Researcher: The target is a bacterial protein containing a family C39 cysteine peptidase domain, and the design is a 64-residue minibinder.

Target sequence: MGIKFIEQYNEKDCGPVCLAMLAKYYNKYISISKLREWSETDKEGTSLYGMVEAGRRIGINLTGVSVNDVNEIDDASLPLIAHIINEKGYYHFLIVEKIKKDKFIIIDPSEGKRKISKNYFETL

Starting binder: MIEEYIRRLREAIEAGDEEEQVRLFNEVAENVTEPVPRELARLFDEAFAEQHFLALPVNGISDQ

In silico complex, binder last:
Amino acid sequence: MGIKFIEQYNEKDCGPVCLAMLAKYYNKYISISKLREWSETDKEGTSLYGMVEAGRRIGINLTGVSVNDVNEIDDASLPLIAHIINEKGYYHFLIVEKIKKDKFIIIDPSEGKRKISKNYFETL
Amino acid sequence: MIEEYIRRLREAIEAGDEEEQVRLFNEVAENVTEPVPRELARLFDEAFAEQHFLALPVNGISDQ
């Protein structure tokens, strides 16, 4: 059973939407509005610490890990939220759900579920 | 305590000490239970914009 995609309505909500997808996956039922509030999402988006704080409030404990080589990411560390720079050059949050045949299955609140190569992910 | 974290993070950023930056992020996440000031949150975002991406794996699930 995989993570169910939730589409963001606003460009600034990728953080809260990622949290909503994880919450639903772990049987926690919290509105995006509440997650936006707890993560302190504003017109500039959501901070990394805001993601951790909102996660703590819903009982999903998030830990920061610097990833120097995407091959360090294994099944034991998934799912995870990644903080990346999107194709437009803006900071963005997405979920790395699982690894299949050396590719990442990601869920992007703005574009949906995608299968991408590790090399492509590393360019982000 | 928060002011000390801000000072240590600014020094780590200035020194290019990426390991210290990640260590401070997790130290604040584990030890500070109050909302952090916007200045500290923005410093973390700035720090990680200039290095490899920061991943947020799930470290535990609680019933609250």
């Amino acid at each position: 059973m995989g993570i169910k995609f939730i589409e963001q309505y606003n460009e600034k909500d990728c953080g809260p939407v990622c949290l909503a997808m994880l919450a639903k996956y772990y049987n926690k039922y919290i509105s995006i509005s509440k997650l936006r509030e707890w993560s302190e999402t504003d017109k500039e988006g959501t901070s990394l610490y805001g993601m951790v704080e909102a996660g703590r409030r819903i009982g999903i404990n998030l830990t920061g890990v610097s990833v120097n080589d995407v091959n360090e990411i294994d099944d034991a560390s998934l799912p995870l939220i990644a903080h990346i720079i999107n194709e437009k050059g803006y900071y963005h949050f997405l979920i790395v759900e699982k690894i299949k045949k050396d590719k990442f299955i990601i869920i992007d609140p703005s574009e949906g579920k995608r299968k991408i190569s590790k090399n492509y992910f590393e360019t982000l | 305590m928060i002011e000390e974290y801000i000072r240590r993070l600014r020094e780590a950023i200035e020194a290019g000490d990426e390991e210290e930056q990640v260590r401070l992020f997790n130290e604040v996440a584990e030890n500070v239970t109050e909302p952090v000031p916007r200045e500290l949150a923005r410093l973390f975002d700035e720090a990680f914009a200039e290095q490899h991406f920061l991943a947020l794996p799930v470290n535990g699930i609680s019933d609250q």

What does the site look like?

Modeller: Binder helices cover a patch around target Leu48, Tyr49 and Val52, while the binder's tail pairs with the target backbone from Asn61 to Val67. All structures and binding outcomes here come from computation, not experiment.

Researcher: The first candidate changes Asp45 to Lys and Leu54 to Ala. Asp45 touches target Ser47 and hydrogen-bonds to the Leu48 backbone; Leu54 contacts target Leu48, Gly64, Val65 and His83. Where does it land relative to the parent sequence, the best design so far?

Modeller: Far below it, with no reliable pose predicted. Reversing a charge or shrinking a hydrophobic side chain could each be responsible.

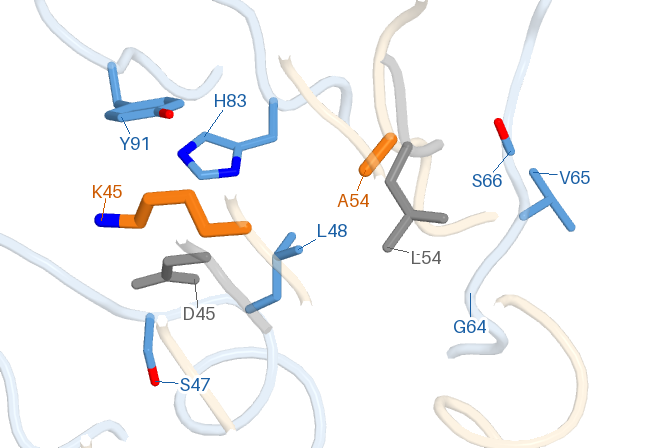
Asp45 to Lys and Leu54 to Ala near target Ser47, Leu48 and Val65, with old side chains gray, new ones orange and target residues blue. The close-ups each come from a single predicted structure, whose polar contacts are dashed; the text counts only contacts that most of the models share.

Researcher: Binder Phe25 rests against target Leu48, Tyr49, Val52 and Gly64. Does binding get worse or better with Phe25 to Glu?

Modeller: Far worse, the prediction says, and the binder has no dependable placement. A charge probably suits this hydrophobic patch poorly.

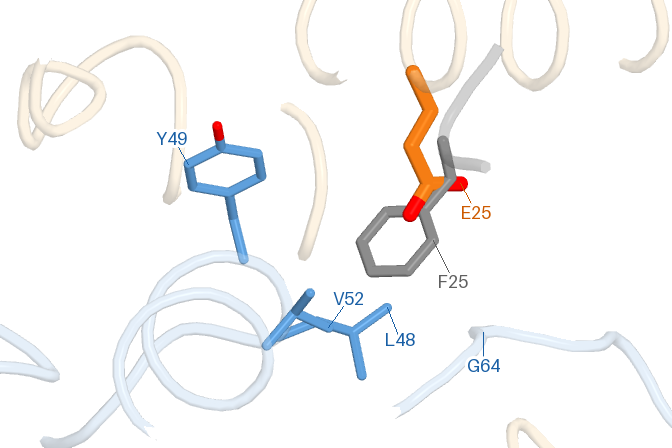
Phe25 to Glu beside target Leu48, Tyr49 and Val52.

Researcher: Is binding lost with Phe25 to His plus Ile61 to Tyr? Ile61 lies against target Tyr26 and Ile60.

Modeller: Yes, predicted binding declines sharply, leaving no trustworthy pose. Histidine may be too polar to replace phenylalanine, though the tyrosine could also contribute.

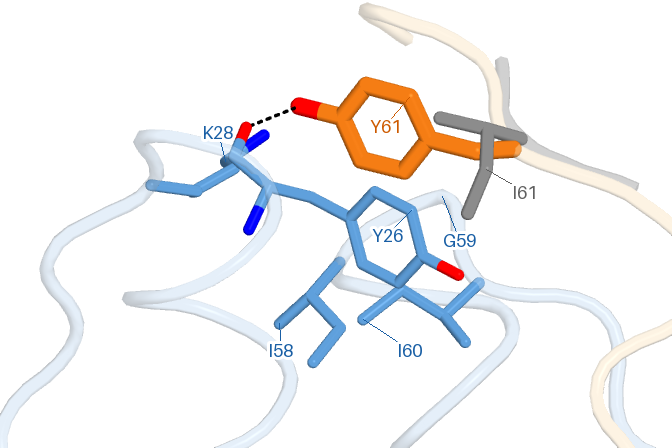
Ile61 to Tyr near target Tyr26 and Ile60.

Researcher: How does Phe25 to Gln, on that same hydrophobic patch, compare with the parent sequence in affinity?

Modeller: It is predicted to fall far short, again without a reliable pose. Glutamine is neutral, so the common problem seems to be loss of the nonpolar ring.

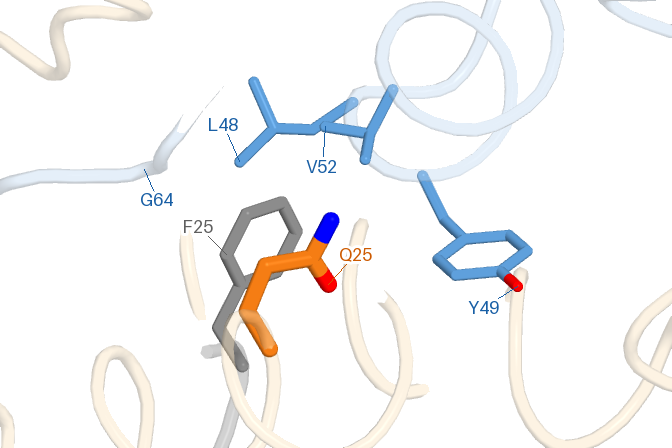
Phe25 to Gln beside target Leu48, Tyr49 and Val52.

Researcher: Binder Ser62 hydrogen-bonds through its backbone to target Lys28 and Gly59. Where does Ser62 to Thr land?

Modeller: On par in the predictions, so the parent sequence stays. Both bonds persist, presumably because they need no particular side chain. Binder Asp45 adds a backbone hydrogen bond to target Tyr91 without evident benefit.

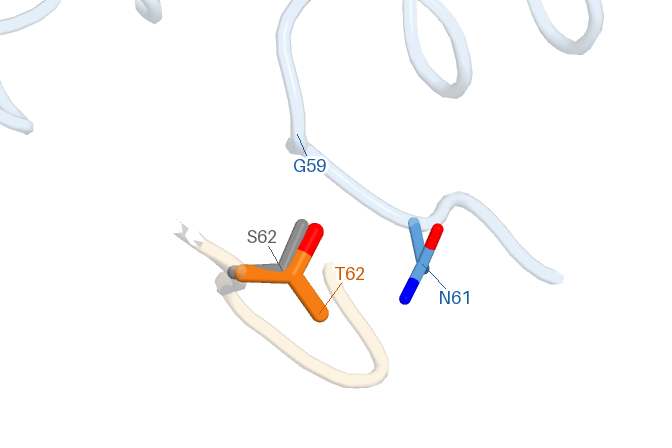
Ser62 to Thr near target Gly59 and Asn61.

Researcher: Binder Ala41 only grazes target Ser47. Does binding get worse or better with Ala41 to Gln?

Modeller: Better, by prediction, and this becomes the parent sequence. Gln41 hydrogen-bonds to target Glu40 and Ser47 and leans on Tyr49. The longer polar side chain apparently bridges a gap, although binder Leu56 loses contact with target Met51.

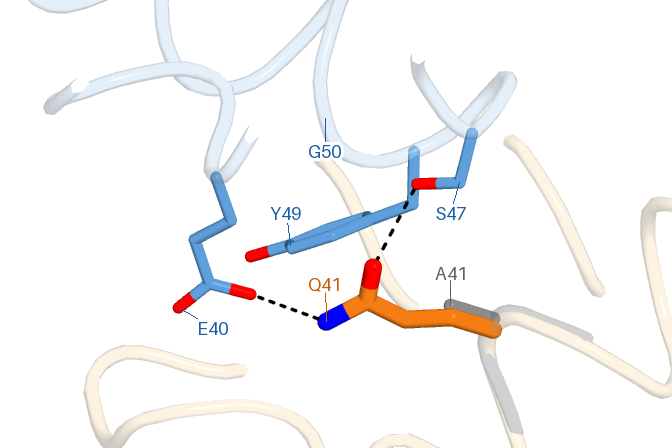
Ala41 to Gln among target Glu40, Ser47 and Tyr49.

Researcher: Is binding lost with Leu54 to Phe plus Ser62 to Thr? Leu54 now touches target Leu48 and Val65, and Ser62 has the same backbone bonds.

Modeller: No, predicted binding improves, and both mutations carry forward. Phe54 keeps those contacts, adds target Gly64 and Ser66, and forms a backbone hydrogen bond with target His83. Binder Phe53 and Leu56 also gain packing. Since Thr62 alone made little difference earlier, the likelier cause is the broad ring covering more of the target strand.

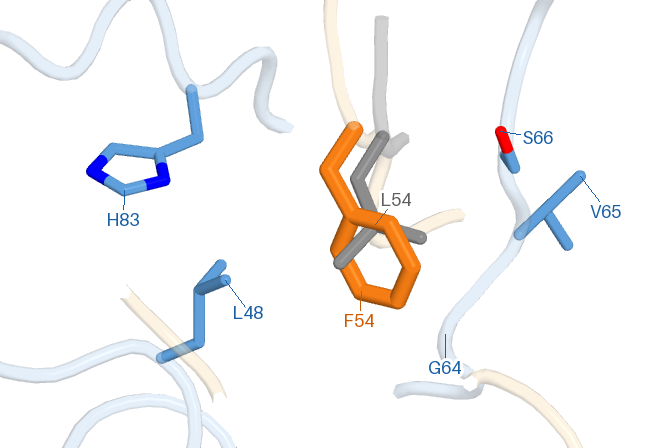
Leu54 to Phe near target Leu48, Val65, Ser66 and His83.

Researcher: Binder Ala29 sits against target Tyr49. Where does Ala29 to Arg land relative to this parent sequence?

Modeller: Below it, as modelled. Arg29 reaches target Val52 and Thr63 and hydrogen-bonds to Asn61, but binder Asn59 loses its hydrogen bond to target Thr63, and binder Phe53 and Leu56 lose some packing. The long arginine may disturb the tail's fit.

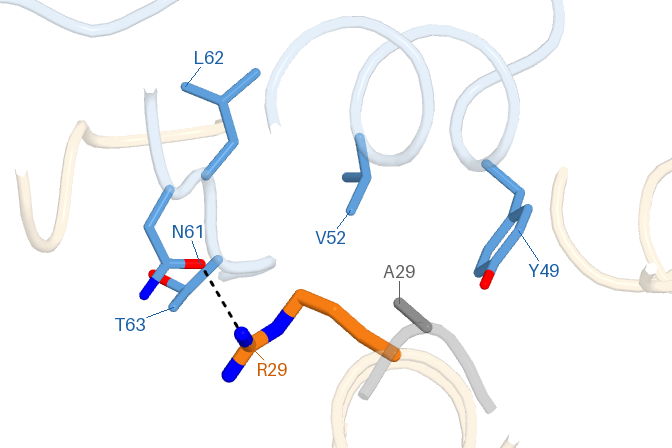
Ala29 to Arg near target Tyr49, Val52, Asn61 and Thr63.

Researcher: Binder Val36, in a loop, also touches target Tyr49. Is binding worse or better with Val36 to Glu?

Modeller: It is expected to be far worse. Glu36 still touches that tyrosine, but binder Gln41 loses its bond to target Glu40, and binder Leu56 leaves target Val52. Placing a charge against the ring may be costly even though contact survives.

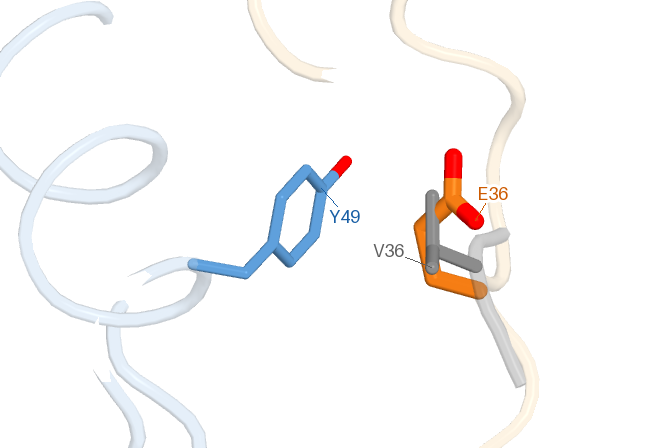
Val36 to Glu beside target Tyr49.

Researcher: Binder Gly60 pairs backbones with target Asn61. Is binding lost with Gly60 to Ser?

Modeller: No, it is predicted to be preserved, and the parent sequence stays. Serine adds a hydrogen bond to target Asn61 while binder Asn59 loses its bond to target Thr63, perhaps an even trade.

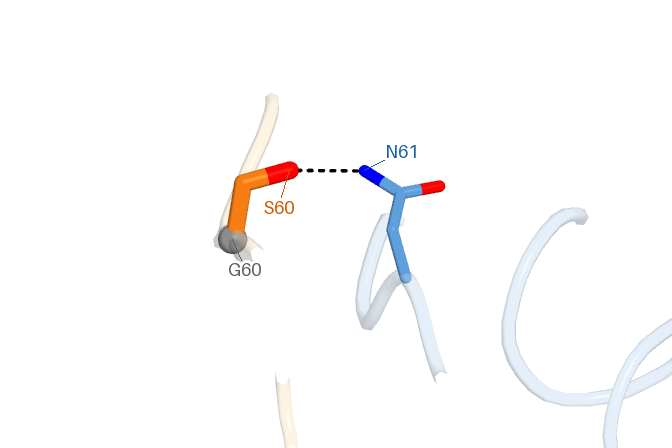
Gly60 to Ser beside target Asn61.

Researcher: Binder Gln51, in the loop before the first strand, hydrogen-bonds to target Ser66. How does Gln51 to His compare in affinity?

Modeller: It outperforms the parent sequence in predicted affinity and replaces it. His51 keeps the bond and also lies against that serine, while binder His52 gains a hydrogen bond to target Glu122. The ring may seat the loop better, although binder Phe53 loses contact with target Val70.

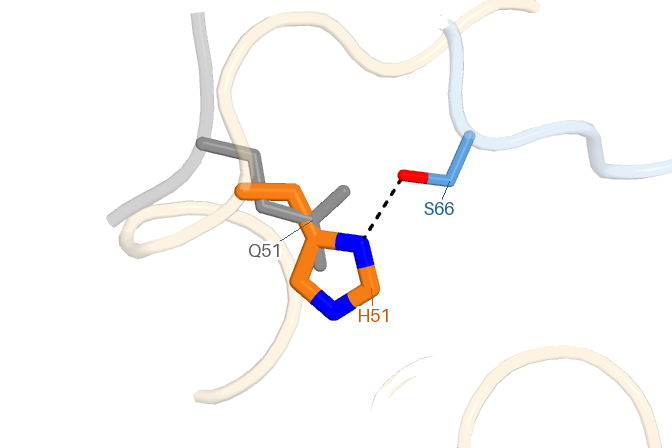
Gln51 to His beside target Ser66.

Researcher: Binder Phe53 nestles among target Val67, Ile73, Ala82 and Phe121. Where does Phe53 to Tyr land?

Modeller: Below the parent sequence in the predictions. Backbone pairing with target Val67 holds, but the ring shifts to target Ile84, Glu122 and Leu124, with new hydrogen bonds to the nearby backbone. Binder His52 loses its bond to target Glu122. The hydroxyl probably draws the ring out of its hydrophobic pocket.

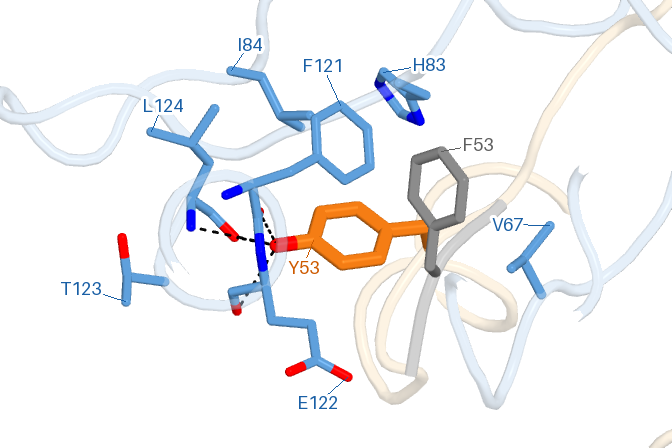
Phe53 to Tyr near target Val67, Ile84, Phe121 and Glu122.

Researcher: Binder Val58 touches target Tyr26 and Ile60 and shares a backbone hydrogen bond with Pro79. Does binding get worse or better with Val58 to Tyr?

Modeller: Far worse, as computed. Tyr58 keeps both packing partners but loses the backbone bond, and binder His52, Leu56 and Pro57 lose contacts too. The ring is probably too bulky for this spot.

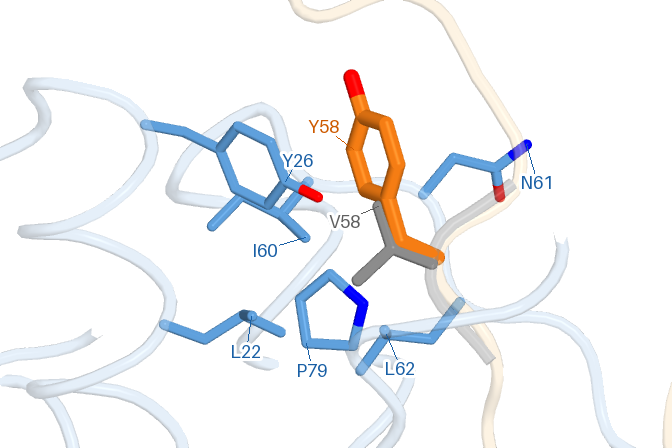
Val58 to Tyr among target Tyr26, Ile60 and Pro79.

Researcher: Is binding lost with Ala49 to Gly plus Pro57 to Ala? Ala49 touches target Tyr91; Pro57 touches target Val65 and Leu80 and pairs with Thr63.

Modeller: Yes, predicted binding drops steeply. Gly49 merely brushes target His83 and Ile85, and Ala57 loses target Leu80 while keeping its other partners. Both mutations remove nonpolar surface and may add flexibility, but their effects cannot be separated.

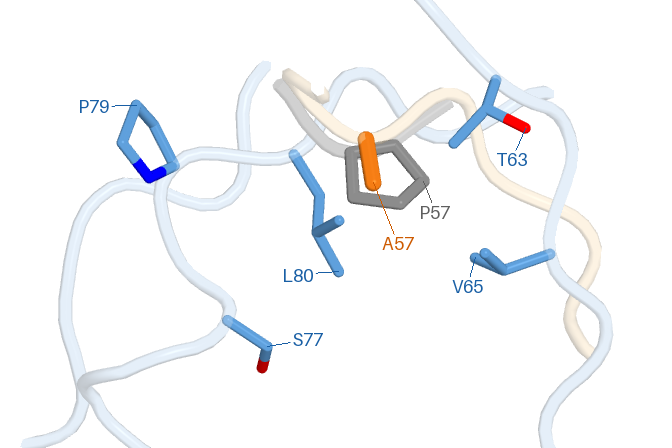
Pro57 to Ala near target Thr63, Val65 and Leu80.

Researcher: How does Val22 to Leu plus Gly60 to His compare with the parent sequence? Val22 scarcely reaches target Gly64, Val65 and Ser66, and Gly60 pairs with target Asn61.

Modeller: It falls short in predicted affinity. Leu22 settles against target Gly64 and Val65, and His60 adds packing and a hydrogen bond with target Asn61. However, binder Leu56 loses target Leu48 and Val52, and binder His52 its bond to target Glu122. Extra bulk at either position may displace existing contacts.

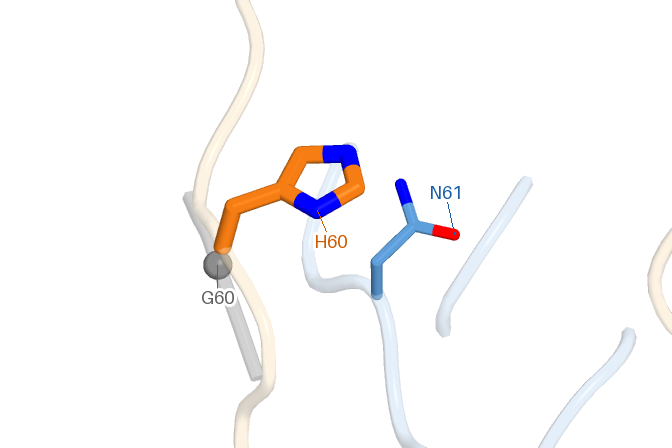
Gly60 to His beside target Asn61.

Researcher: Where does Gln41 to Ala plus Phe53 to Ile land? Gln41 engages target Glu40, Ser47 and Tyr49, and Phe53 occupies its hydrophobic pocket.

Modeller: Below the parent sequence, as modelled. Ala41 gives up the hydrogen bonds, and Ile53 keeps target Val67 and Phe121 but misses Ile73 and Ala82. Binder His51 and His52 lose contacts, while new backbone hydrogen bonds appear elsewhere. Undoing the earlier glutamine gain probably hurts, so isoleucine's own effect is uncertain.

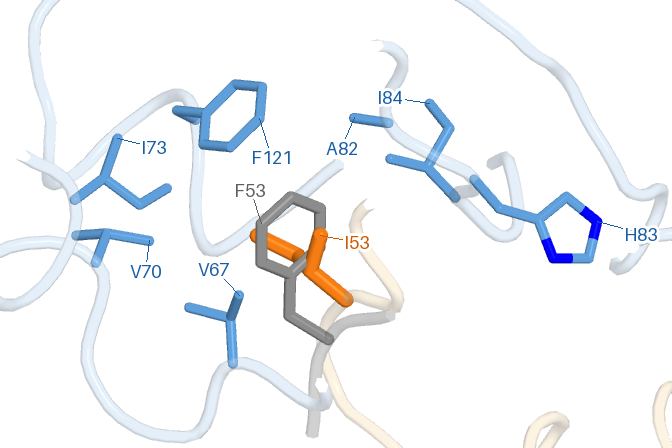
Phe53 to Ile among target Val67, Ile73, Ala82 and Phe121.

Researcher: Which design is best overall?

Modeller: The one carrying Ala41 to Gln, Gln51 to His, Leu54 to Phe and Ser62 to Thr. It is predicted to bind far better than the start, with a confidently modelled interface.

Final binder: MIEEYIRRLREAIEAGDEEEQVRLFNEVAENVTEPVPRELQRLFDEAFAEHHFFALPVNGITDQ

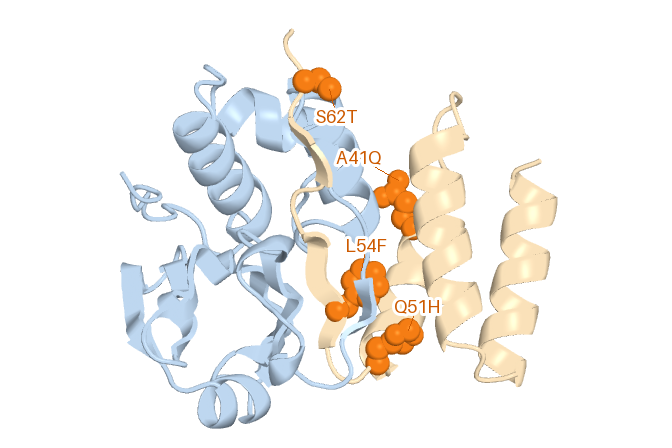
The final complex, with the target pale blue, the binder pale orange and side chains that differ from the start as orange spheres.

Researcher: What does this target want from a binder?

Modeller: The predictions favor nonpolar cover around target Leu48, Tyr49 and Val52, supplied by binder Phe25 and Val36. At the polar rim they favor a side chain long enough to hydrogen-bond, like binder Gln41. Nearby, binder Arg38 forms salt bridges with target Glu40 and Asp42, though no candidate tests its contribution.

Along the binder's tail, they favor continuous backbone pairing with well-fitted side chains: His51 against target Ser66, Phe53 in the hydrophobic pocket, Phe54 across the target strand, and a compact Val58. Binder Asp45, Ala49, Pro57 and Ile61 seem worth keeping, though the evidence comes only from paired mutations. Binder position 60 tolerates serine, and 62 threonine.

They disfavor polar replacements at binder position 25, a negative charge at 36, arginine at 29 and tyrosine at 53 or 58. A new contact appears to help only when the rest of the interface largely keeps its fit.